The target is an archaeal TATA-box-binding protein, from Candidatus Bathyarchaeota archaeon, and the sequence used may be just one domain of it. The site is a largely hydrophobic face of β-strands and neighbouring loops, with polar and charged side chains among them.

Target sequence: MKLLREEGFIIKNLPDIIVQNMVSSADIGGKVDLEAGFDVLDNVMYEPGQFPGLIYRMAEPKVVMLLFASGKFVITGAKNEEQIYEAVEKINEILWEHDLIY

Starting nanobody (VHH): QVQLVESGGGLVQPGGRLRLSCAASGFTDNIIEMQWYRQSPGTERELVAAILLVIGETDYGDSVKGRFTISRDNAKTTVYLEMNSLKPEDTATYYCSAYVDFRFYWGRGTQVTVSS

Folding the sequences together gives this model.
């Protein structure tokens, strides 16, 4: 049942979210392996000599996320708070699923 | 000291055009996003346009889409707002903002008045 897994996952792993107008930030609570992320994730750009974060283009909701090795990340392009929470939940699940957090 | 300095505001007729500039100085970290907001007396600030500086991705408020264009210079320290087909309802103080190191910084604003 998807509901039980989502409730447990949300309670256990929900990042700390700060909404700041059109730009929001969150903290995953662990470090992120950006080089491994670049190797395994779709729709990413990572050029650390140009910008220290991994740039992730999420299609649904349509947002751009900037992931930093510290586990902090920026969400931009969301139209409302619901999209921000949706995007944070999805990226958190993606990062854990690919074993990119520790 | 970090600064955002807006310029280019003024009085213009309906249907006219203006170009606003916002020059950023004193920032030592990468500027993530720069934005234009506007506010009329008695209203809340509203987003006009935003540009994600690292990749040039833009976004616009619904009331200005198709009429206003945000852009950046090559050094990514100045952003512009090209304002076309101006209407009286575009009258406001226009503020530049920058998102840097998880904080917003604001300029002092520049007045745009659209009146016949």
């Amino acid at each position: 049942m998807k509901l039980l897994r989502e409730e447990g996952f949300i309670i256990k792993n929900l990042p700390d979210i700060i909404v700041q107008n059109m730009v929001s930030s969150a903290d995953i609570g662990g470090k992120v392996d950006l080089e491994a992320g670049f190797d395994v994730l779709d729709n990413v750009m990572y050029e650390p000599g140009q910008f220290p974060g991994l740039i992730y283009r999420m299609a649904e909701p349509k947002v751009v996320m900037l992931l930093f090795a510290s586990g902090k990340f920026v969400i931009t392009g969301a139209k409302n708070e619901e999209q921000i929470y949706e995007a944070v939940e999805k990226i958190n699940e993606i990062l854990w699923e690919h074993d990119l957090i520790y | 000291q970090v600064q955002l300095v807006e310029s280019g505001g003024g009085l213009v007729q309906p249907g006219g055009r203006l170009r606003l500039s916002c020059a950023a100085s004193g920032f030592t970290d990468n500027i993530i996003e720069m934005q234009w907001y506007r506010q009329s007396p008695g209203t809340e600030r509203e987003l006009v346009a935003a540009i994600l500086l690292v990749i040039g991705e833009t976004d616009y408020g619904d009331s200005v889409k198709g009429r206003f264009t945000i852009s950046r210079d090559n050094a990514k320290t100045t952003v512009y707002l090209e304002m076309n087909s101006l209407k009286p309802e575009d009258t406001a103080t226009y503020y530049c903002s920058a998102y840097v190191d998880f904080r917003f910084y604001w300029g002092r604003g520049t007045q745009v008045t659209v009146s016949s």

Residues are numbered sequentially along each chain, not by an antibody scheme. Every verdict on binding comes from a modelled interface, so structures and outcomes alike are computed rather than measured. Each variant is made from, and compared with, the best design so far, called the template.

The first variant pairs L52F with V54I in CDR2 and is predicted to diminish binding. The binder's Leu52 rests on the target's Val64 and Thr76, and phenylalanine adds Leu66. Position 54, however, keeps the target's Phe51 while losing its Ile55, which the binder's own Ile55 also leaves for Val64. The extra bulk may displace a snug loop.

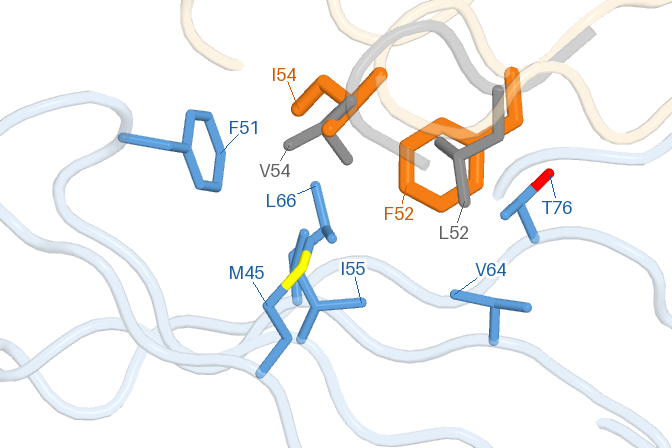
L52F and V54I near the target's Phe51, Ile55, Val64 and Leu66, with old side chains gray, new ones orange and target residues blue. These views use one predicted model apiece and draw its polar contacts as dashes; some don't hold up in repeat predictions, and the text doesn't count them.

With I55Y, also in CDR2, the nanobody is expected to be a weaker binder. Isoleucine lies against the target's Met45 and Ile55, whereas the tyrosine variant cannot be placed reliably. A long, rigid ring may not fit this nonpolar patch.

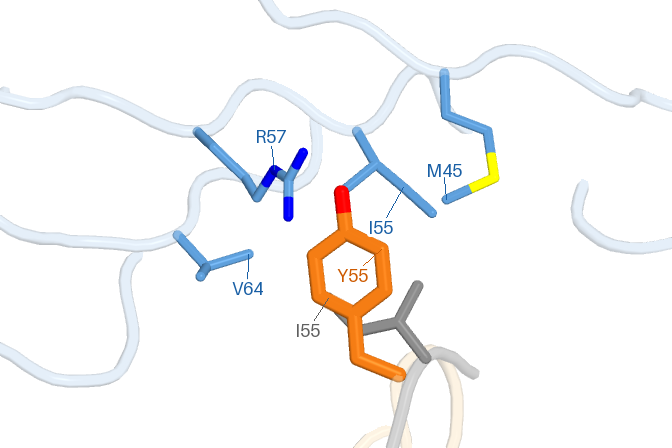
I55Y with the target's Met45, Ile55, Arg57 and Val64.

E57D, further along CDR2, is predicted to boost binding and enters the template. Glutamate and aspartate both form a salt bridge with the target's Arg57, so the contacts alone do not explain the gain. Aspartate, one methylene shorter, may hold the charge in a better position.

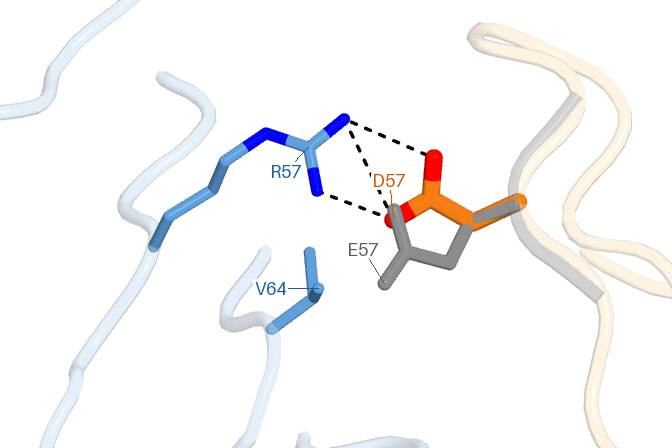
E57D with the target's Arg57 and Val64.

The CDR3 substitution F104D leaves predicted binding about the same and is not kept. Phenylalanine touches the target's Gln20 and Val23, and aspartate only Gln20. That so drastic a chemical change matters so little suggests the ring contributes little.

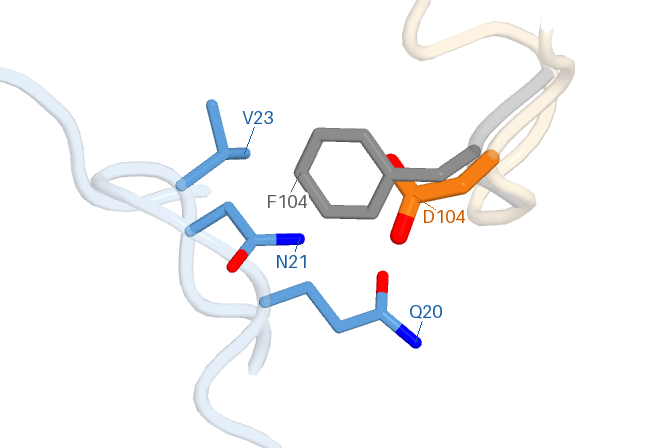
F104D with the target's Gln20, Asn21 and Val23.

Combining D59N in CDR2 with Y99N in CDR3 gives what is expected to be a weaker binder. In this template, Asp59 has no stable partner, while asparagine hydrogen-bonds to the target's Thr76 and touches Gly77. Tyr99, though, hydrogen-bonds to the target's Gln20 and covers Val23 and Val74, whereas Asn99 merely grazes Ser25 and Val74. The nanobody shifts, and the lost ring plausibly outweighs the new bond.

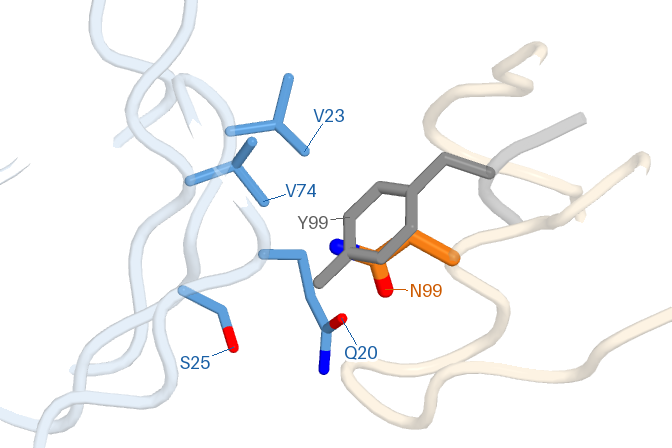
Y99N with the target's Gln20, Val23, Ser25 and Val74.

D57S is predicted to diminish binding. The salt bridge to the target's Arg57 disappears, and the short, neutral serine finds no lasting contact. Since this is the only substitution, it argues that the negative charge matters here.

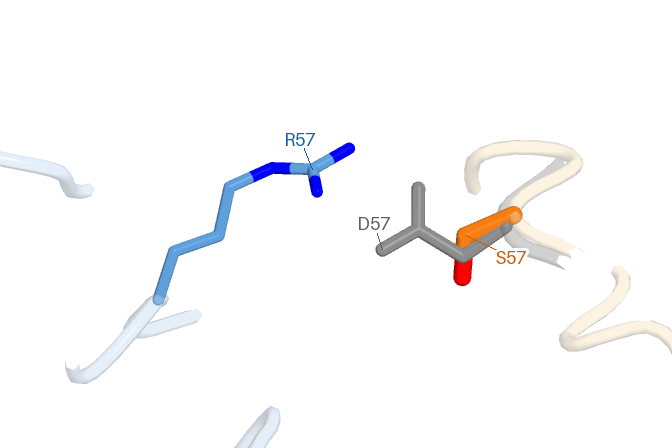
D57S with the target's Arg57, the old binder overlaid on the new pose.

Y99W and F102L, made together in CDR3, are predicted to diminish binding sharply. In the template, Phe102 sits against the target's Ser25, Phe68, Lys72 and Val74, sharing that valine with the binder's Tyr99. The variant has no dependable pose, so crowding at 99 cannot be told apart from lost packing at 102.

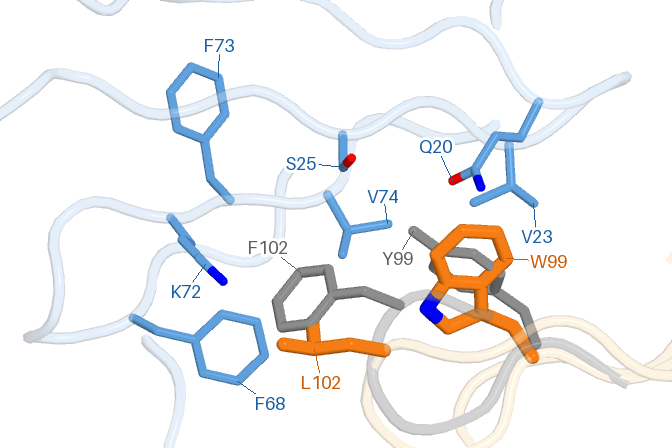
Y99W and F102L laid onto the earlier pose, with the target's Val23, Ser25, Phe68 and Val74.

A variant carrying Y99L and F104R is expected to be a weaker binder. Both new side chains only brush the target's Gln20, giving up the rings' contacts with Val23 and the tyrosine's hydrogen bond and packing on Val74. The nanobody moves, gaining some CDR2 contacts but breaking the hydrogen bond from its Glu33 to the target's Thr76. As aspartate is tolerated at 104, position 99 is the likelier cause, though arginine is not tested alone.

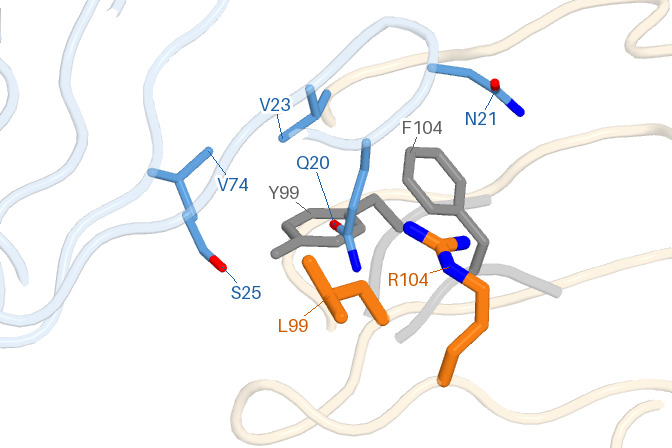
Y99L and F104R with the target's Gln20, Val23 and Val74.

N30F in CDR1 plus F102W in CDR3 is expected to make a stronger binder, and both join the template. Asn30 touches only the target's Phe51, while phenylalanine also reaches Pro52, a good partner for an aromatic face. Trp102 keeps all of phenylalanine's neighbours and adds the target's Phe73. Each extends nonpolar packing, so either or both could be responsible.

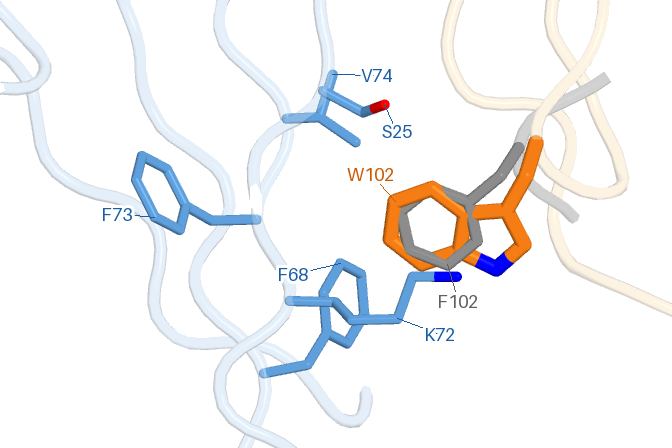
F102W with the target's Ser25, Phe68, Lys72, Phe73 and Val74.

For E33T in CDR1 together with F104L, the prediction is a much weaker binder. Glu33 hydrogen-bonds to the target's Thr76, but the shorter threonine leans on Val23 instead. Position 104, now touching only the target's Val23, trades it for Gln20. Given the earlier tolerance at 104, the missing hydrogen bond is the more probable explanation.

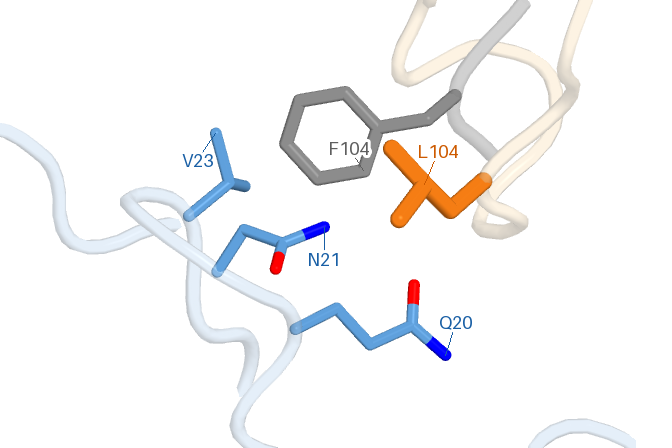
F104L with the target's Gln20, Asn21 and Val23.

Predicted binding hardly moves with I55M and F104P, and the template stands. Methionine preserves isoleucine's contacts with the target's Met45 and Ile55, suggesting that a flexible nonpolar chain fits where tyrosine may not. Proline gives up the target's Val23 with no evident net cost.

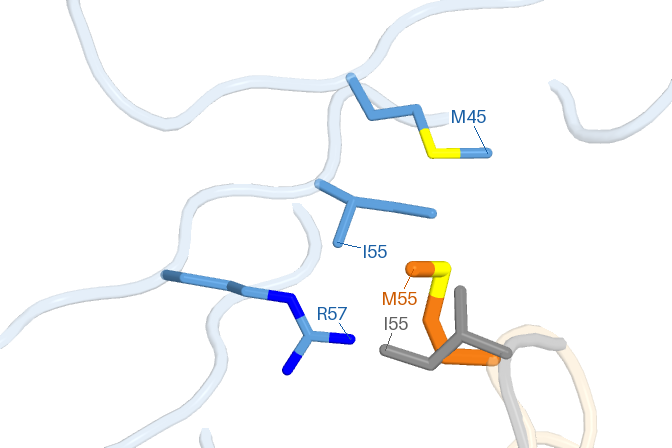
I55M with the target's Met45, Ile55 and Arg57, the old binder overlaid on the new pose.

Two CDR1 substitutions, F30D and E33R, are predicted to diminish binding greatly. Asp30 keeps the target's Phe51 but loses Pro52, and puts a charge against a nonpolar surface. Arg33, like threonine before it, exchanges the Thr76 hydrogen bond for contact with the target's Val23. Both changes could contribute.

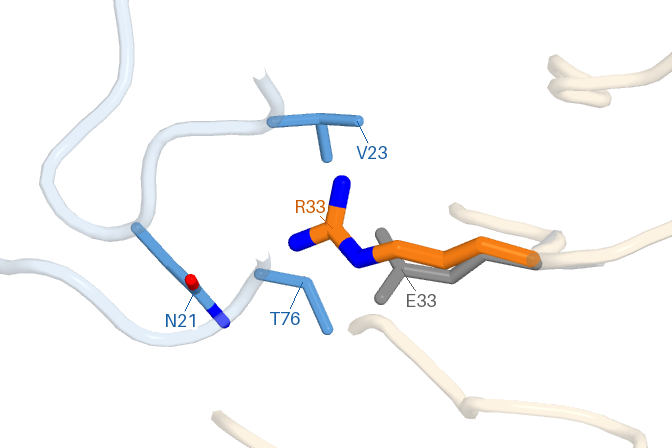
E33R with the target's Asn21, Val23 and Thr76, the old binder overlaid on the new pose.

Y99F with W102L is expected to yield a far weaker binder. Phe99 retains the target's Val23 and Val74, and Tyr99 has no Gln20 hydrogen bond to lose in this template. Leu102 abandons the target's Phe68, Lys72 and Phe73 and scarcely reaches Ser25 and Val74. Leucine appears too small to cover this patch.

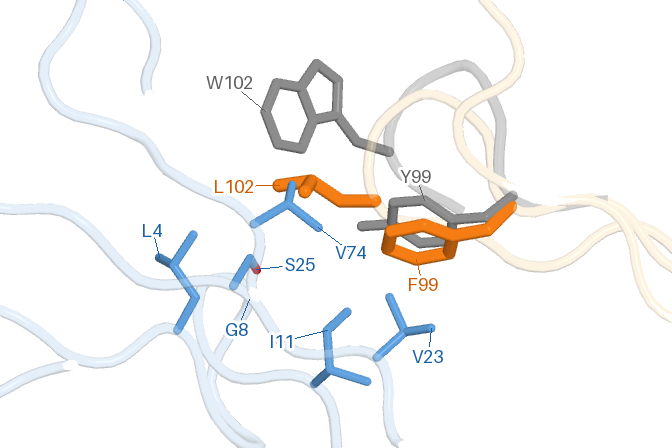
W102L and Y99F with the target's Val23, Ser25 and Val74, the old binder overlaid on the new pose.

Pairing W102L with F104Y is also predicted to diminish binding. Tyr104 touches the target's Val23 just as phenylalanine does, while Leu102 loses the same contacts as before, pointing to the missing tryptophan. The drop is smaller than with Y99F, so the partner substitution seems to matter too, although its contacts do not show how.

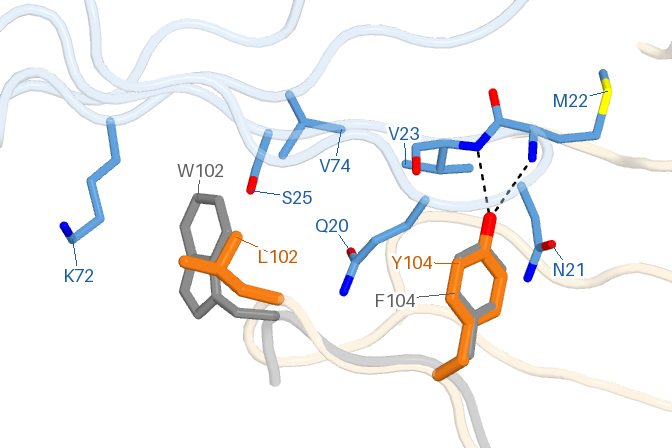
W102L and F104Y with the target's Val23, Ser25, Lys72 and Val74.

E33Q and V100G together are predicted to boost binding, and both are carried forward. Glutamine keeps glutamate's reach and its hydrogen bond to the target's Thr76, while neither valine nor glycine at 100 makes steady contact. The contacts leave the gain unexplained. A neutral amide may be cheaper to bury, or glycine may let CDR3 settle more easily.

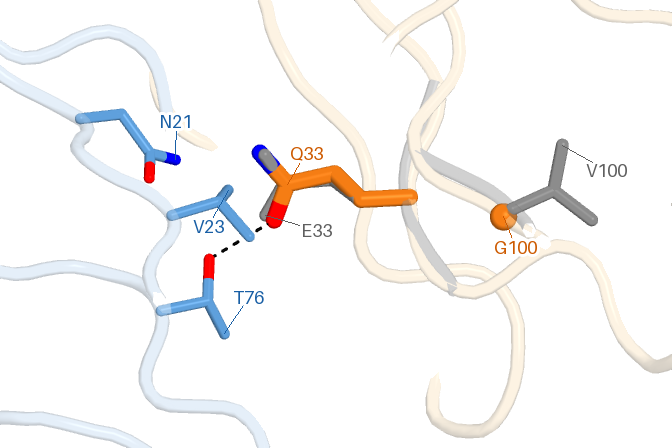
E33Q with the target's Asn21, Val23 and Thr76, the old binder overlaid on the new pose.

F104Q is expected to bind about as well as the template and is set aside. Glutamine leaves the target's Val23 and skims Gln20 and Asn21. The pose shifts, and the binder's Gln33 swaps its Thr76 hydrogen bond for packing on the target's Val23, a caution that this bond alone cannot explain the results at 33.

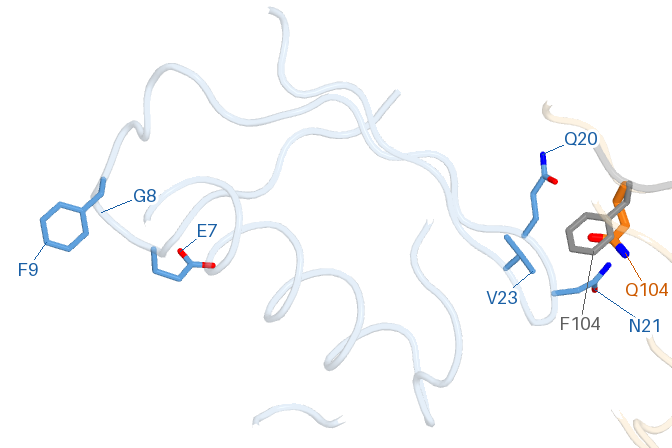
F104Q with the target's Gln20, Asn21 and Val23.

The best design overall carries N30F, E33Q, E57D, V100G and F102W. Its interface is modelled with confidence, and it is expected to be a far stronger binder than the starting nanobody.

Final sequence: QVQLVESGGGLVQPGGRLRLSCAASGFTDFIIQMQWYRQSPGTERELVAAILLVIGDTDYGDSVKGRFTISRDNAKTTVYLEMNSLKPEDTATYYCSAYGDWRFYWGRGTQVTVSS

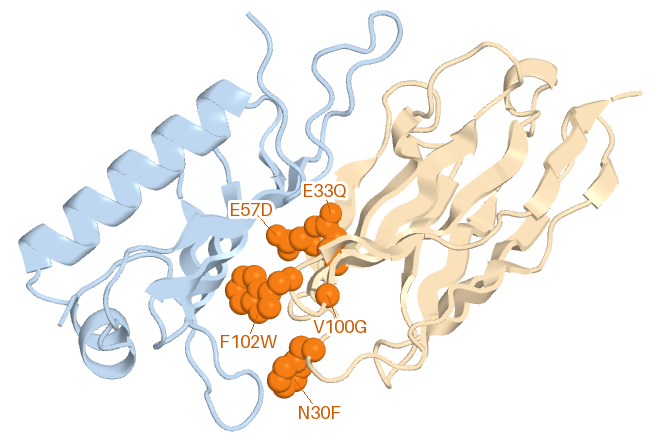
The final complex, with the target pale blue, the binder pale orange and side chains that differ from the start as orange spheres.

For this target, the predictions favor aromatic cover of the hydrophobic face: binder Trp102 over the target's Ser25, Phe68, Lys72 and Val74, Tyr99 over Val23 and Val74, and Phe30 against Phe51 and Pro52. In CDR2 they favor moderately sized nonpolar side chains, with Leu52 on the target's Val64 and Thr76, Val54 on its Phe51 and Ile55, and isoleucine or perhaps methionine at 55 beside its Met45. The preferred polar partners are binder Asp57 for the target's Arg57, and Gln33, introduced alongside Gly100, for its Thr76. Binder position 104 appears permissive.

The predictions disfavor tyrosine at binder position 55, serine at 57, and enlarging 52 and 54 together. On evidence from paired substitutions, they also advise against non-aromatic residues at 99 or 102, aspartate at 30, and threonine or arginine at 33.